Scientist: The target is a PqqD family protein from Micrococcales, with the sequence: MTIQLKRGVVFSEADGQSVLTGAGRRAAYYRLNEVGTISLGLMLEGASADAAAEIVSERYSVGVDQVRADIGALVDDLRAADLIRAPKR

The starting minibinder is: SLERLAEKIKKLIKELREELKELDDEEIDEVFDEFEEHIRKFEKGEGEIGINLYGENYFGKASEEENISILKALFKSLKKSIAIVLEKIKKKLQ

The two are predicted to dock like this:
Amino acid sequence: MTIQLKRGVVFSEADGQSVLTGAGRRAAYYRLNEVGTISLGLMLEGASADAAAEIVSERYSVGVDQVRADIGALVDDLRAADLIRAPKR
Amino acid sequence: SLERLAEKIKKLIKELREELKELDDEEIDEVFDEFEEHIRKFEKGEGEIGINLYGENYFGKASEEENISILKALFKSLKKSIAIVLEKIKKKLQ
Repeated sequence: MTIQLKRGVVFSEADGQSVLTGAGRRAAYYRLNEVGTISLGLMLEGASADAAAEIVSERYSVGVDQVRADIGALVDDLRAADLIRAPKR
Repeated sequence: SLERLAEKIKKLIKELREELKELDDEEIDEVFDEFEEHIRKFEKGEGEIGINLYGENYFGKASEEENISILKALFKSLKKSIAIVLEKIKKKLQ
């Protein structure tokens, strides 16, 4: 599974924190914490959710299954907030 | 401090908008209007998304340093959005 931001959605990072901002209606604004920033950044660079989970799991010494579930929840939140494109089939 | 950075950013935004005013472009105006709304949402503490490890509640524990970093990221977001519109304008002039 690959992650692509919707048109006009911008990912911006400073000092390990990040925001996702959307263009157009309602001027969408979301802030991400450090772990969310790393996870999303990896996936936007082309990592699968599973690959990102392995990297985060090793970096923070948290079980990979737990991280995989957490990244899945992050992706669900991004989709619910209308920030990422529908996956192709 | 967070308040000082916020005031500096608001001043820089006004100066940047004035510099770009001669382009008379609706999309540029929309980018600035959207950014003002982003700042307002940031000040209200809206729009938190993240992964909580070690039992830490991201939304309840934002420090001043974290808020400063978010404000910096917002300014980068504005600069990126402006750059995207400027590239579109450049293509129209070709």

Nothing here is measured; structures and outcomes alike are computed predictions. What does E66Q do in the binder's helix 3?

Colleague: It is expected to hurt. Glutamate and glutamine both rest against target Q17, so the contacts don't explain the drop, though the lost negative charge may matter. The starting design remains the running best.

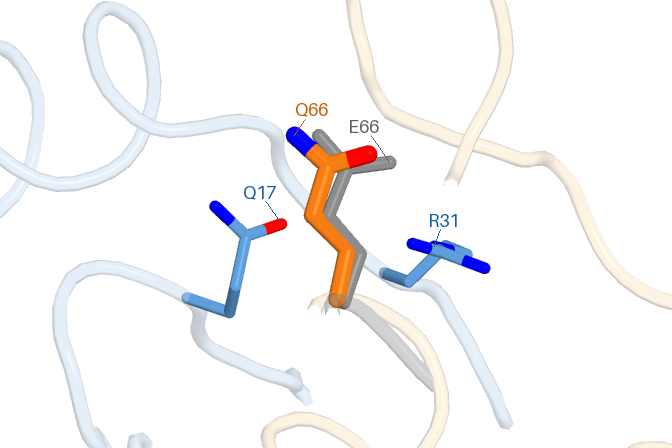
E66Q near target Q17 and R31, with the old side chain gray, the new one orange and target residues blue. These views use one predicted model apiece and draw its polar contacts as dashes; the text follows the consensus of the predictions, so the two can differ.

Scientist: What about E37V in helix 2, with Y58Q in the binder's loop?

Colleague: That candidate ranks about level and isn't kept. Valine preserves the glutamate's contact with target A27, while glutamine only grazes target N33, where the tyrosine ring lay. Neither original side chain seems essential.

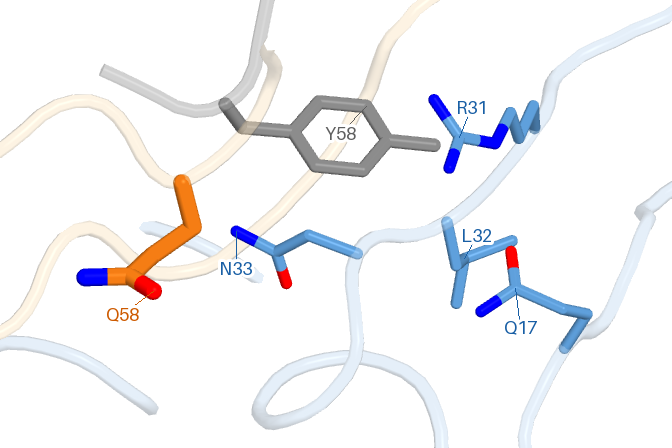
Y58Q with target Q17, R31, L32 and N33.

Scientist: And E46N in the loop, plus N67E in helix 3?

Colleague: Together they are predicted to weaken binding greatly. Binder E46 only brushes target Y29, while binder N67 hydrogen-bonds to target R31. A glutamate might seem to suit that arginine, but the candidate can't be placed reliably on the target, so the cause stays unclear.

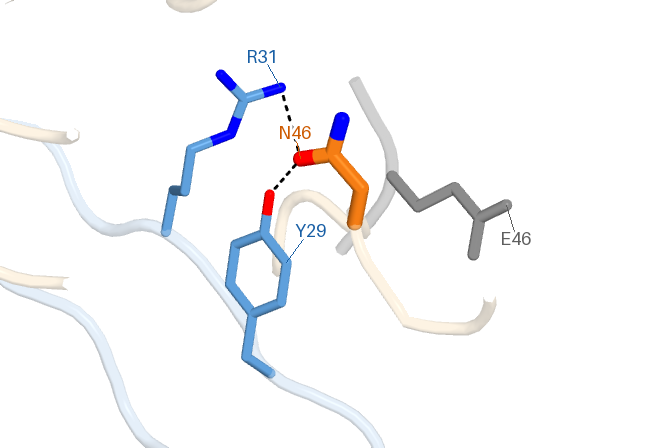
E46N with target Y29 and R31.

Scientist: Suppose H38N, in helix 2, comes with Y58P and N67K.

Colleague: Little change is expected, and the running best stands. Binder H38 touches target T21, A27 and Y29 and hydrogen-bonds to the backbone of A27 and A28; the smaller asparagine keeps only Y29. Binder P58 and K67 lose hold of target N33 and R31. A new salt bridge from binder E48 to target R31 may compensate.

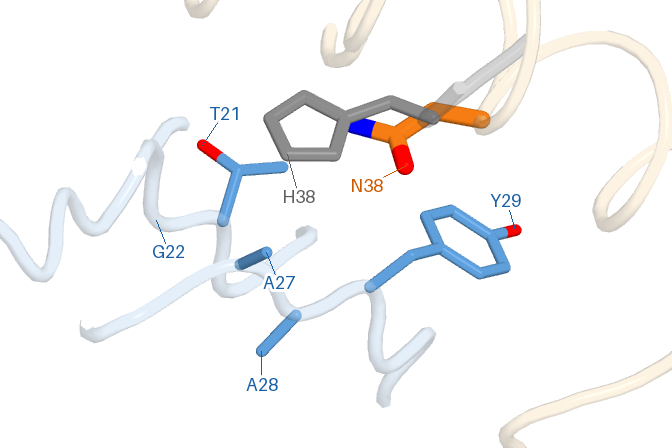
H38N with target T21, G22, A27, A28 and Y29.

Scientist: How do F42M in helix 2 and K72R in helix 3 fare?

Colleague: They rank far lower. Beforehand, binder F42 leans on target Y29 and binder K72 forms a salt bridge with target D15; afterward, there is no dependable bound arrangement. The swaps preserve hydrophobicity and charge, so shape may matter, but neither can be blamed alone.

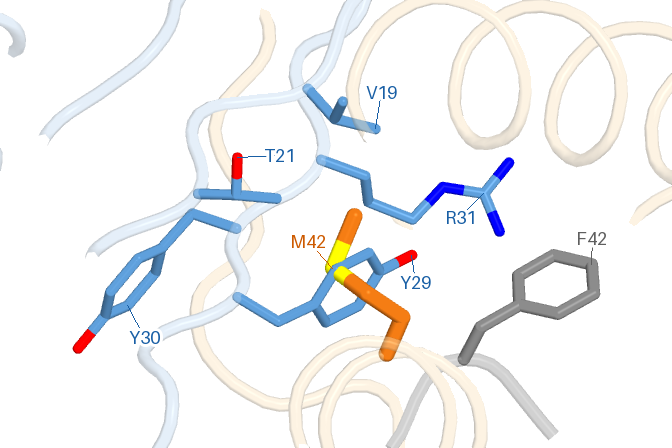
F42M laid onto the earlier design's pose, with target V19, T21, Y29, Y30 and R31.

Scientist: What does K72F do by itself?

Colleague: It is predicted to weaken binding. Phenylalanine can't form the salt bridge to target D15 and hardly reaches target A14. Binder K41 and Y58 also lose contacts with target R26 and N33. A positive charge probably suits this spot better than a ring.

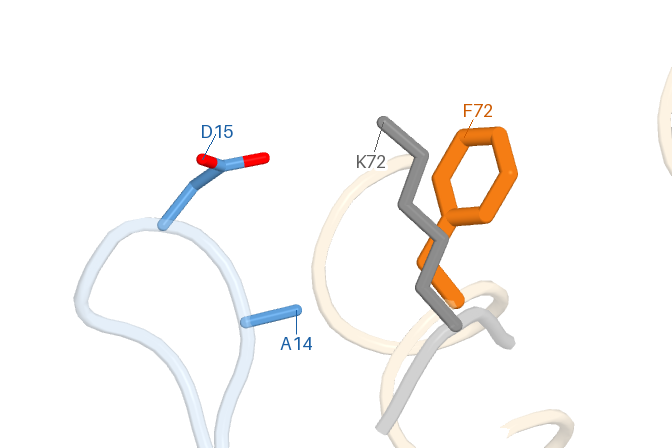
K72F with target A14 and D15.

Scientist: Staying in helix 3, what about S69A with I70T?

Colleague: The pair is expected to help, and becomes the running best. Alanine gives up serine's hydrogen bond to target D15 but nestles against D15 and Q17. Threonine loses isoleucine's contacts with target Q17 and V19, stays against R31 and adds a hydrogen bond to it. A small polar side chain plausibly suits that arginine, though neither swap is isolated.

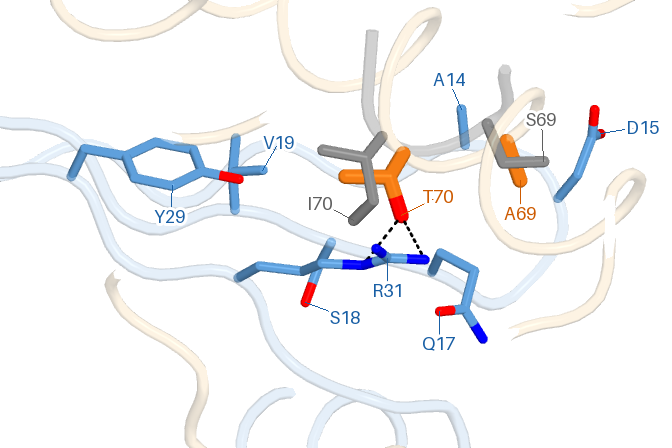
I70T and S69A with target A14, D15, Q17, S18, V19, Y29 and R31.

Scientist: On that design, what happens with E34F in helix 2, G47M in the loop and K80V in helix 3?

Colleague: The candidate ranks lower. Binder F34 lies against target T21, A27 and A28, where glutamate made only glancing contacts, but the binder shifts. Its residue 47 loses the backbone hydrogen bond with target R31, and V80 keeps target V10 while losing lysine's bond to the F11 backbone. Those losses may outweigh the added packing.

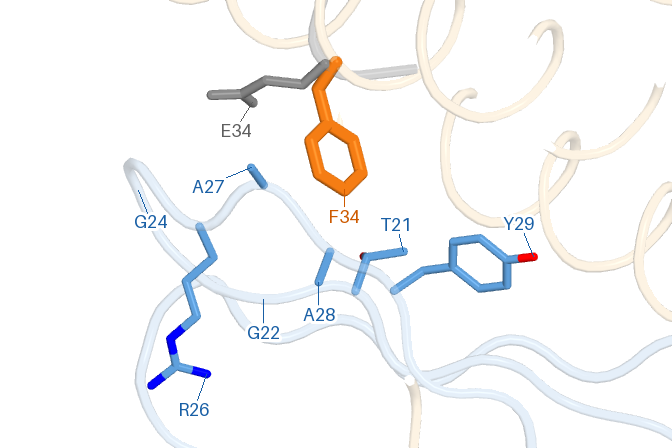
E34F with target T21, G22, G24, R26, A27, A28 and Y29.

Scientist: And G50N alone, in the loop?

Colleague: That is expected to hurt. Glycine skims target N33, and asparagine adds just a faint touch on R31. Meanwhile, binder I51 and L53 lose target I71 and V62, respectively. Perhaps glycine's flexibility helps the loop settle.

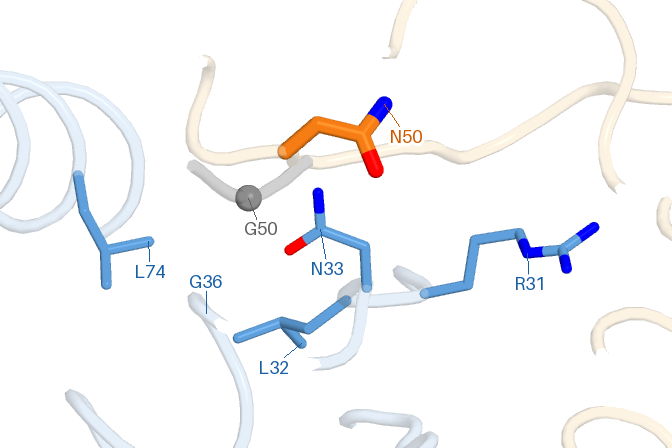
G50N with target R31, L32, N33, G36 and L74.

Scientist: What if G50Y is paired with A69Q?

Colleague: Weaker binding is predicted. Unlike glycine, tyrosine presses against target R31, while glutamine keeps alanine's contacts with target D15 and Q17. However, the binder moves, and its G47 loses the backbone bond to R31. This fits a preference for glycine at 50, although A69Q may contribute.

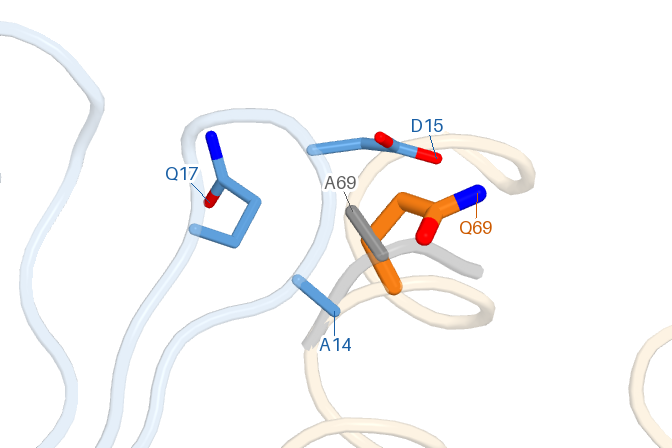
A69Q with target A14, D15 and Q17.

Scientist: How about I51Y in the loop, with A69F and L74F in helix 3?

Colleague: These rank far lower. In the running best, binder I51 bonds through its backbone to target N33 and sits among V35, G36, D70, I71 and L74. Binder A69 meets target D15 and Q17, and the binder's own L74 meets target Y29. The larger rings may crowd these sites, but no trustworthy placement emerges to show that.

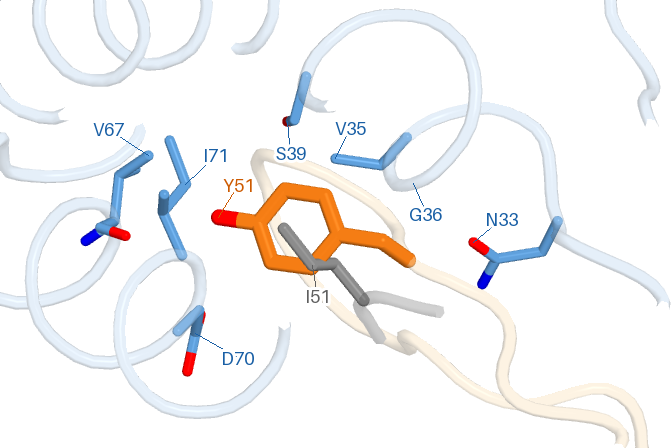
I51Y laid onto the earlier design's pose, with target N33, V35, G36, S39, V67, D70 and I71.

Scientist: What do E66R, A69R and S77P do, all in helix 3?

Colleague: They are expected to hurt badly. The original residues touch target Q17, D15 and T21, and the new binder's position is too uncertain to read contacts from. Proline could disrupt the helix, and the arginines add bulk and positive charge, but their effects can't be separated.

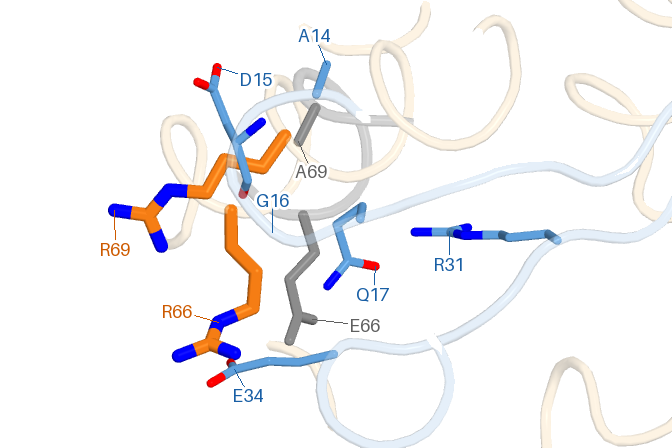
A69R and E66R laid onto the earlier design's pose, with target A14, D15, G16, Q17, R31 and E34.

Scientist: What does H38N do on its own?

Colleague: It ranks about the same, so histidine stays. Asparagine holds on to target Y29 but loses T21 and the hydrogen bond to the A28 backbone. Those extra histidine contacts therefore appear dispensable here.

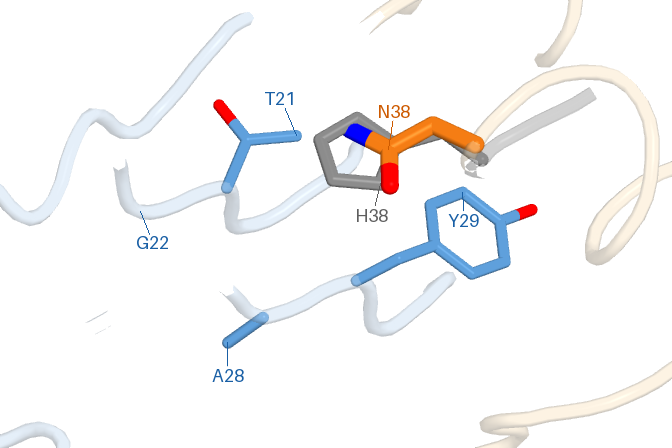
H38N with target T21, G22, A28 and Y29.

Scientist: And E48N in the loop, with A73S in helix 3?

Colleague: Predicted binding is much weaker. Binder residue 48 loses its light contact with target R31. Where alanine sat against target E13 and S18, serine touches S18 and V19 and hydrogen-bonds to the backbone of A14 and Q17. The binder shifts, and its G47 lets go of R31. The new bonds may come at the cost of the overall fit, though either swap could be responsible.

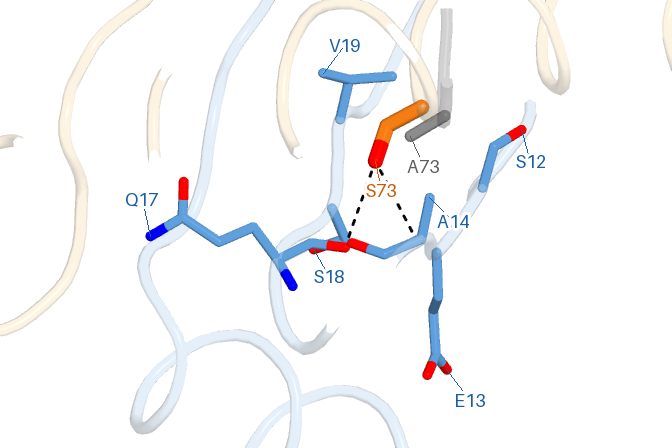
A73S with target S12, E13, A14, Q17, S18 and V19.

Scientist: Further along helix 3, what about S81H?

Colleague: It is predicted to strengthen binding, and joins the running best. Serine has no consistent contact, whereas histidine reaches target V10, T21, G22 and A23, hydrogen-bonding to both the backbone and side chain of T21. Its ring apparently spans a gap serine can't, offering packing surface and polar atoms together.

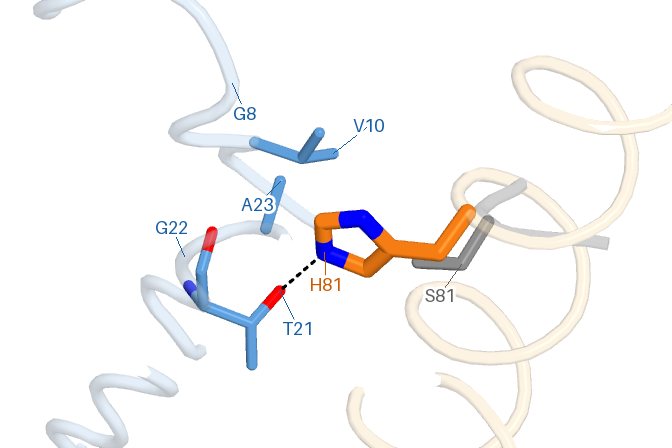
S81H with target G8, V10, T21, G22 and A23.

Scientist: How do E27D, E34N and K41L fare in helix 2?

Colleague: They rank higher, and all are carried forward. Binder residue 27 stays clear of the target, and leucine takes over lysine's contact with target Y29, a reasonable hydrophobic match. Binder N34 still touches target A27 and now hydrogen-bonds to the backbone of G24, which glutamate merely rested against. Binder E30 and H38 also gain bonds to the target backbone at R25 and A27. A better fit to this target loop may explain the gain, but the credit belongs to the group.

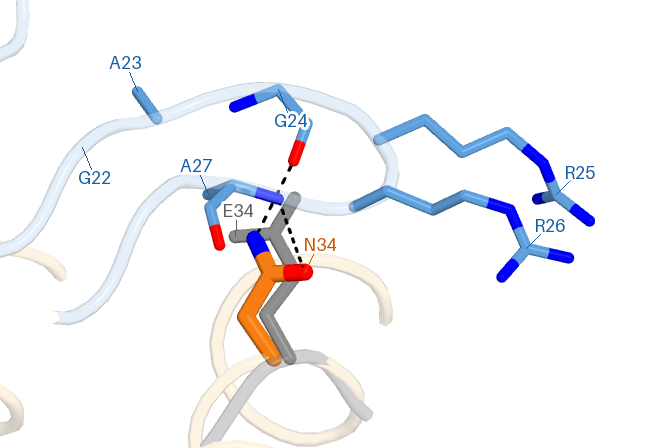
E34N with target G22, A23, G24, R25, R26 and A27.

Scientist: Back in the binder's loop, what does I49L do?

Colleague: Predicted binding is essentially unchanged, so isoleucine remains. It contacts target Y30, L32, D77 and L78. Leucine keeps Y30, D77 and the backbone pairing with R31, and adds a backbone bond to N33. Either aliphatic shape seems acceptable.

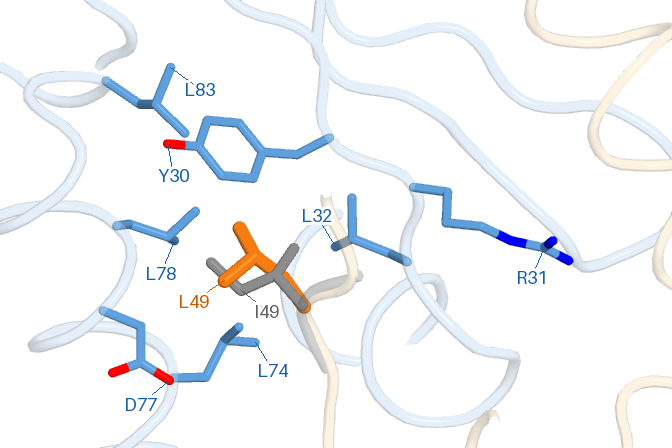
I49L with target Y30, R31, L32, L74, D77, L78 and L83.

Scientist: And I51P?

Colleague: It ranks about level and isn't adopted. Proline gives up isoleucine's backbone bond to target N33 and its packing against V35, D70, I71 and L74, making no lasting contact itself. Binder L53 picks up target D70, but the contacts don't really explain why so much loss is tolerated.

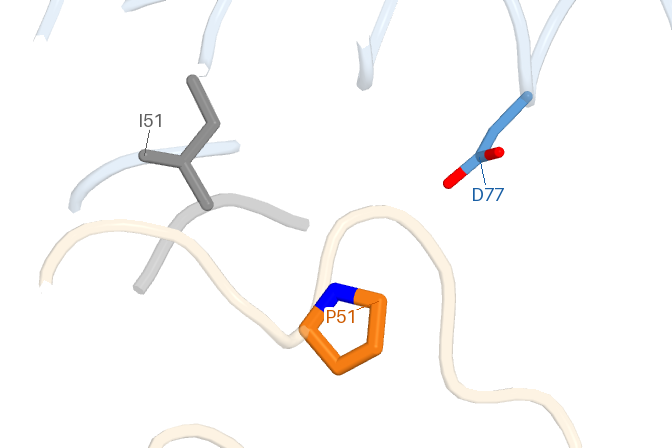
I51P with target D77, the old binder laid onto the new pose.

Scientist: What about F42Y together with the loop swaps I49F and F59H?

Colleague: This combination is expected to hurt. Binder Y42 meets target Y29 more fully than phenylalanine does. Binder F49 trades target L32 for L83 and adds a backbone bond to N33, while H59 loses phenylalanine's contacts with target L32 and N33. Uncovering L32 from both positions might be the cost, though no swap is isolated.

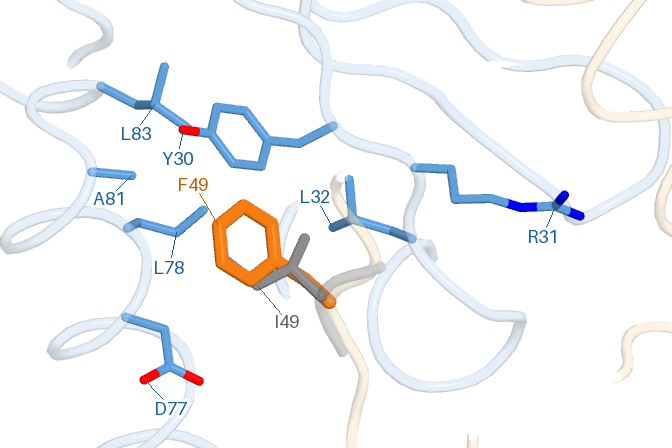
I49F with target Y30, R31, L32, D77, L78, A81 and L83.

Scientist: Which design is best overall?

Colleague: The one carrying E27D, E34N, K41L, S69A, I70T and S81H. It ranks far higher than the start, and its interface is predicted with confidence. Its sequence is: SLERLAEKIKKLIKELREELKELDDEDIDEVFDNFEEHIRLFEKGEGEIGINLYGENYFGKASEEENIATLKALFKSLKKHIAIVLEKIKKKLQ

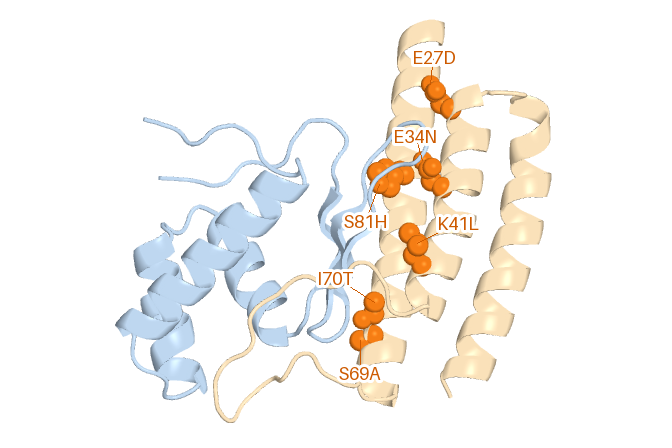
The whole final complex, with the target pale blue, the binder pale orange and side chains that differ from the start as orange spheres.

Scientist: So what does this target want from a binder?

Colleague: In the binder's helix 3, the predictions favor histidine at 81 against target V10 and T21, the clearest individual gain. They also favor lysine at 72 beside target D15, and glutamate over glutamine at 66. Alanine at 69 and threonine at 70, which bonds to target R31, are favored as a pair. In helix 2, asparagine at 34 by the target's G24 backbone and leucine at 41 against target Y29 are supported only as a group with D27.

In the binder's loop, the predictions favor backbone pairing with target R31, glycine at 50 and probably 47, an aliphatic residue at 49, and possibly phenylalanine at 59 over target L32. Binder positions 38 and 51 look well connected yet tolerate asparagine and proline, respectively, so contacts alone don't prove importance.

The predictions disfavor swaps that shift the binder and break its G47 bond to target R31, even when new contacts appear. Several added aromatic rings at once, or proline and arginines together in helix 3, rank far lower. So do the milder-looking pairs E46N with N67E, F42M with K72R, and E48N with A73S, though the responsible swap in each remains unknown.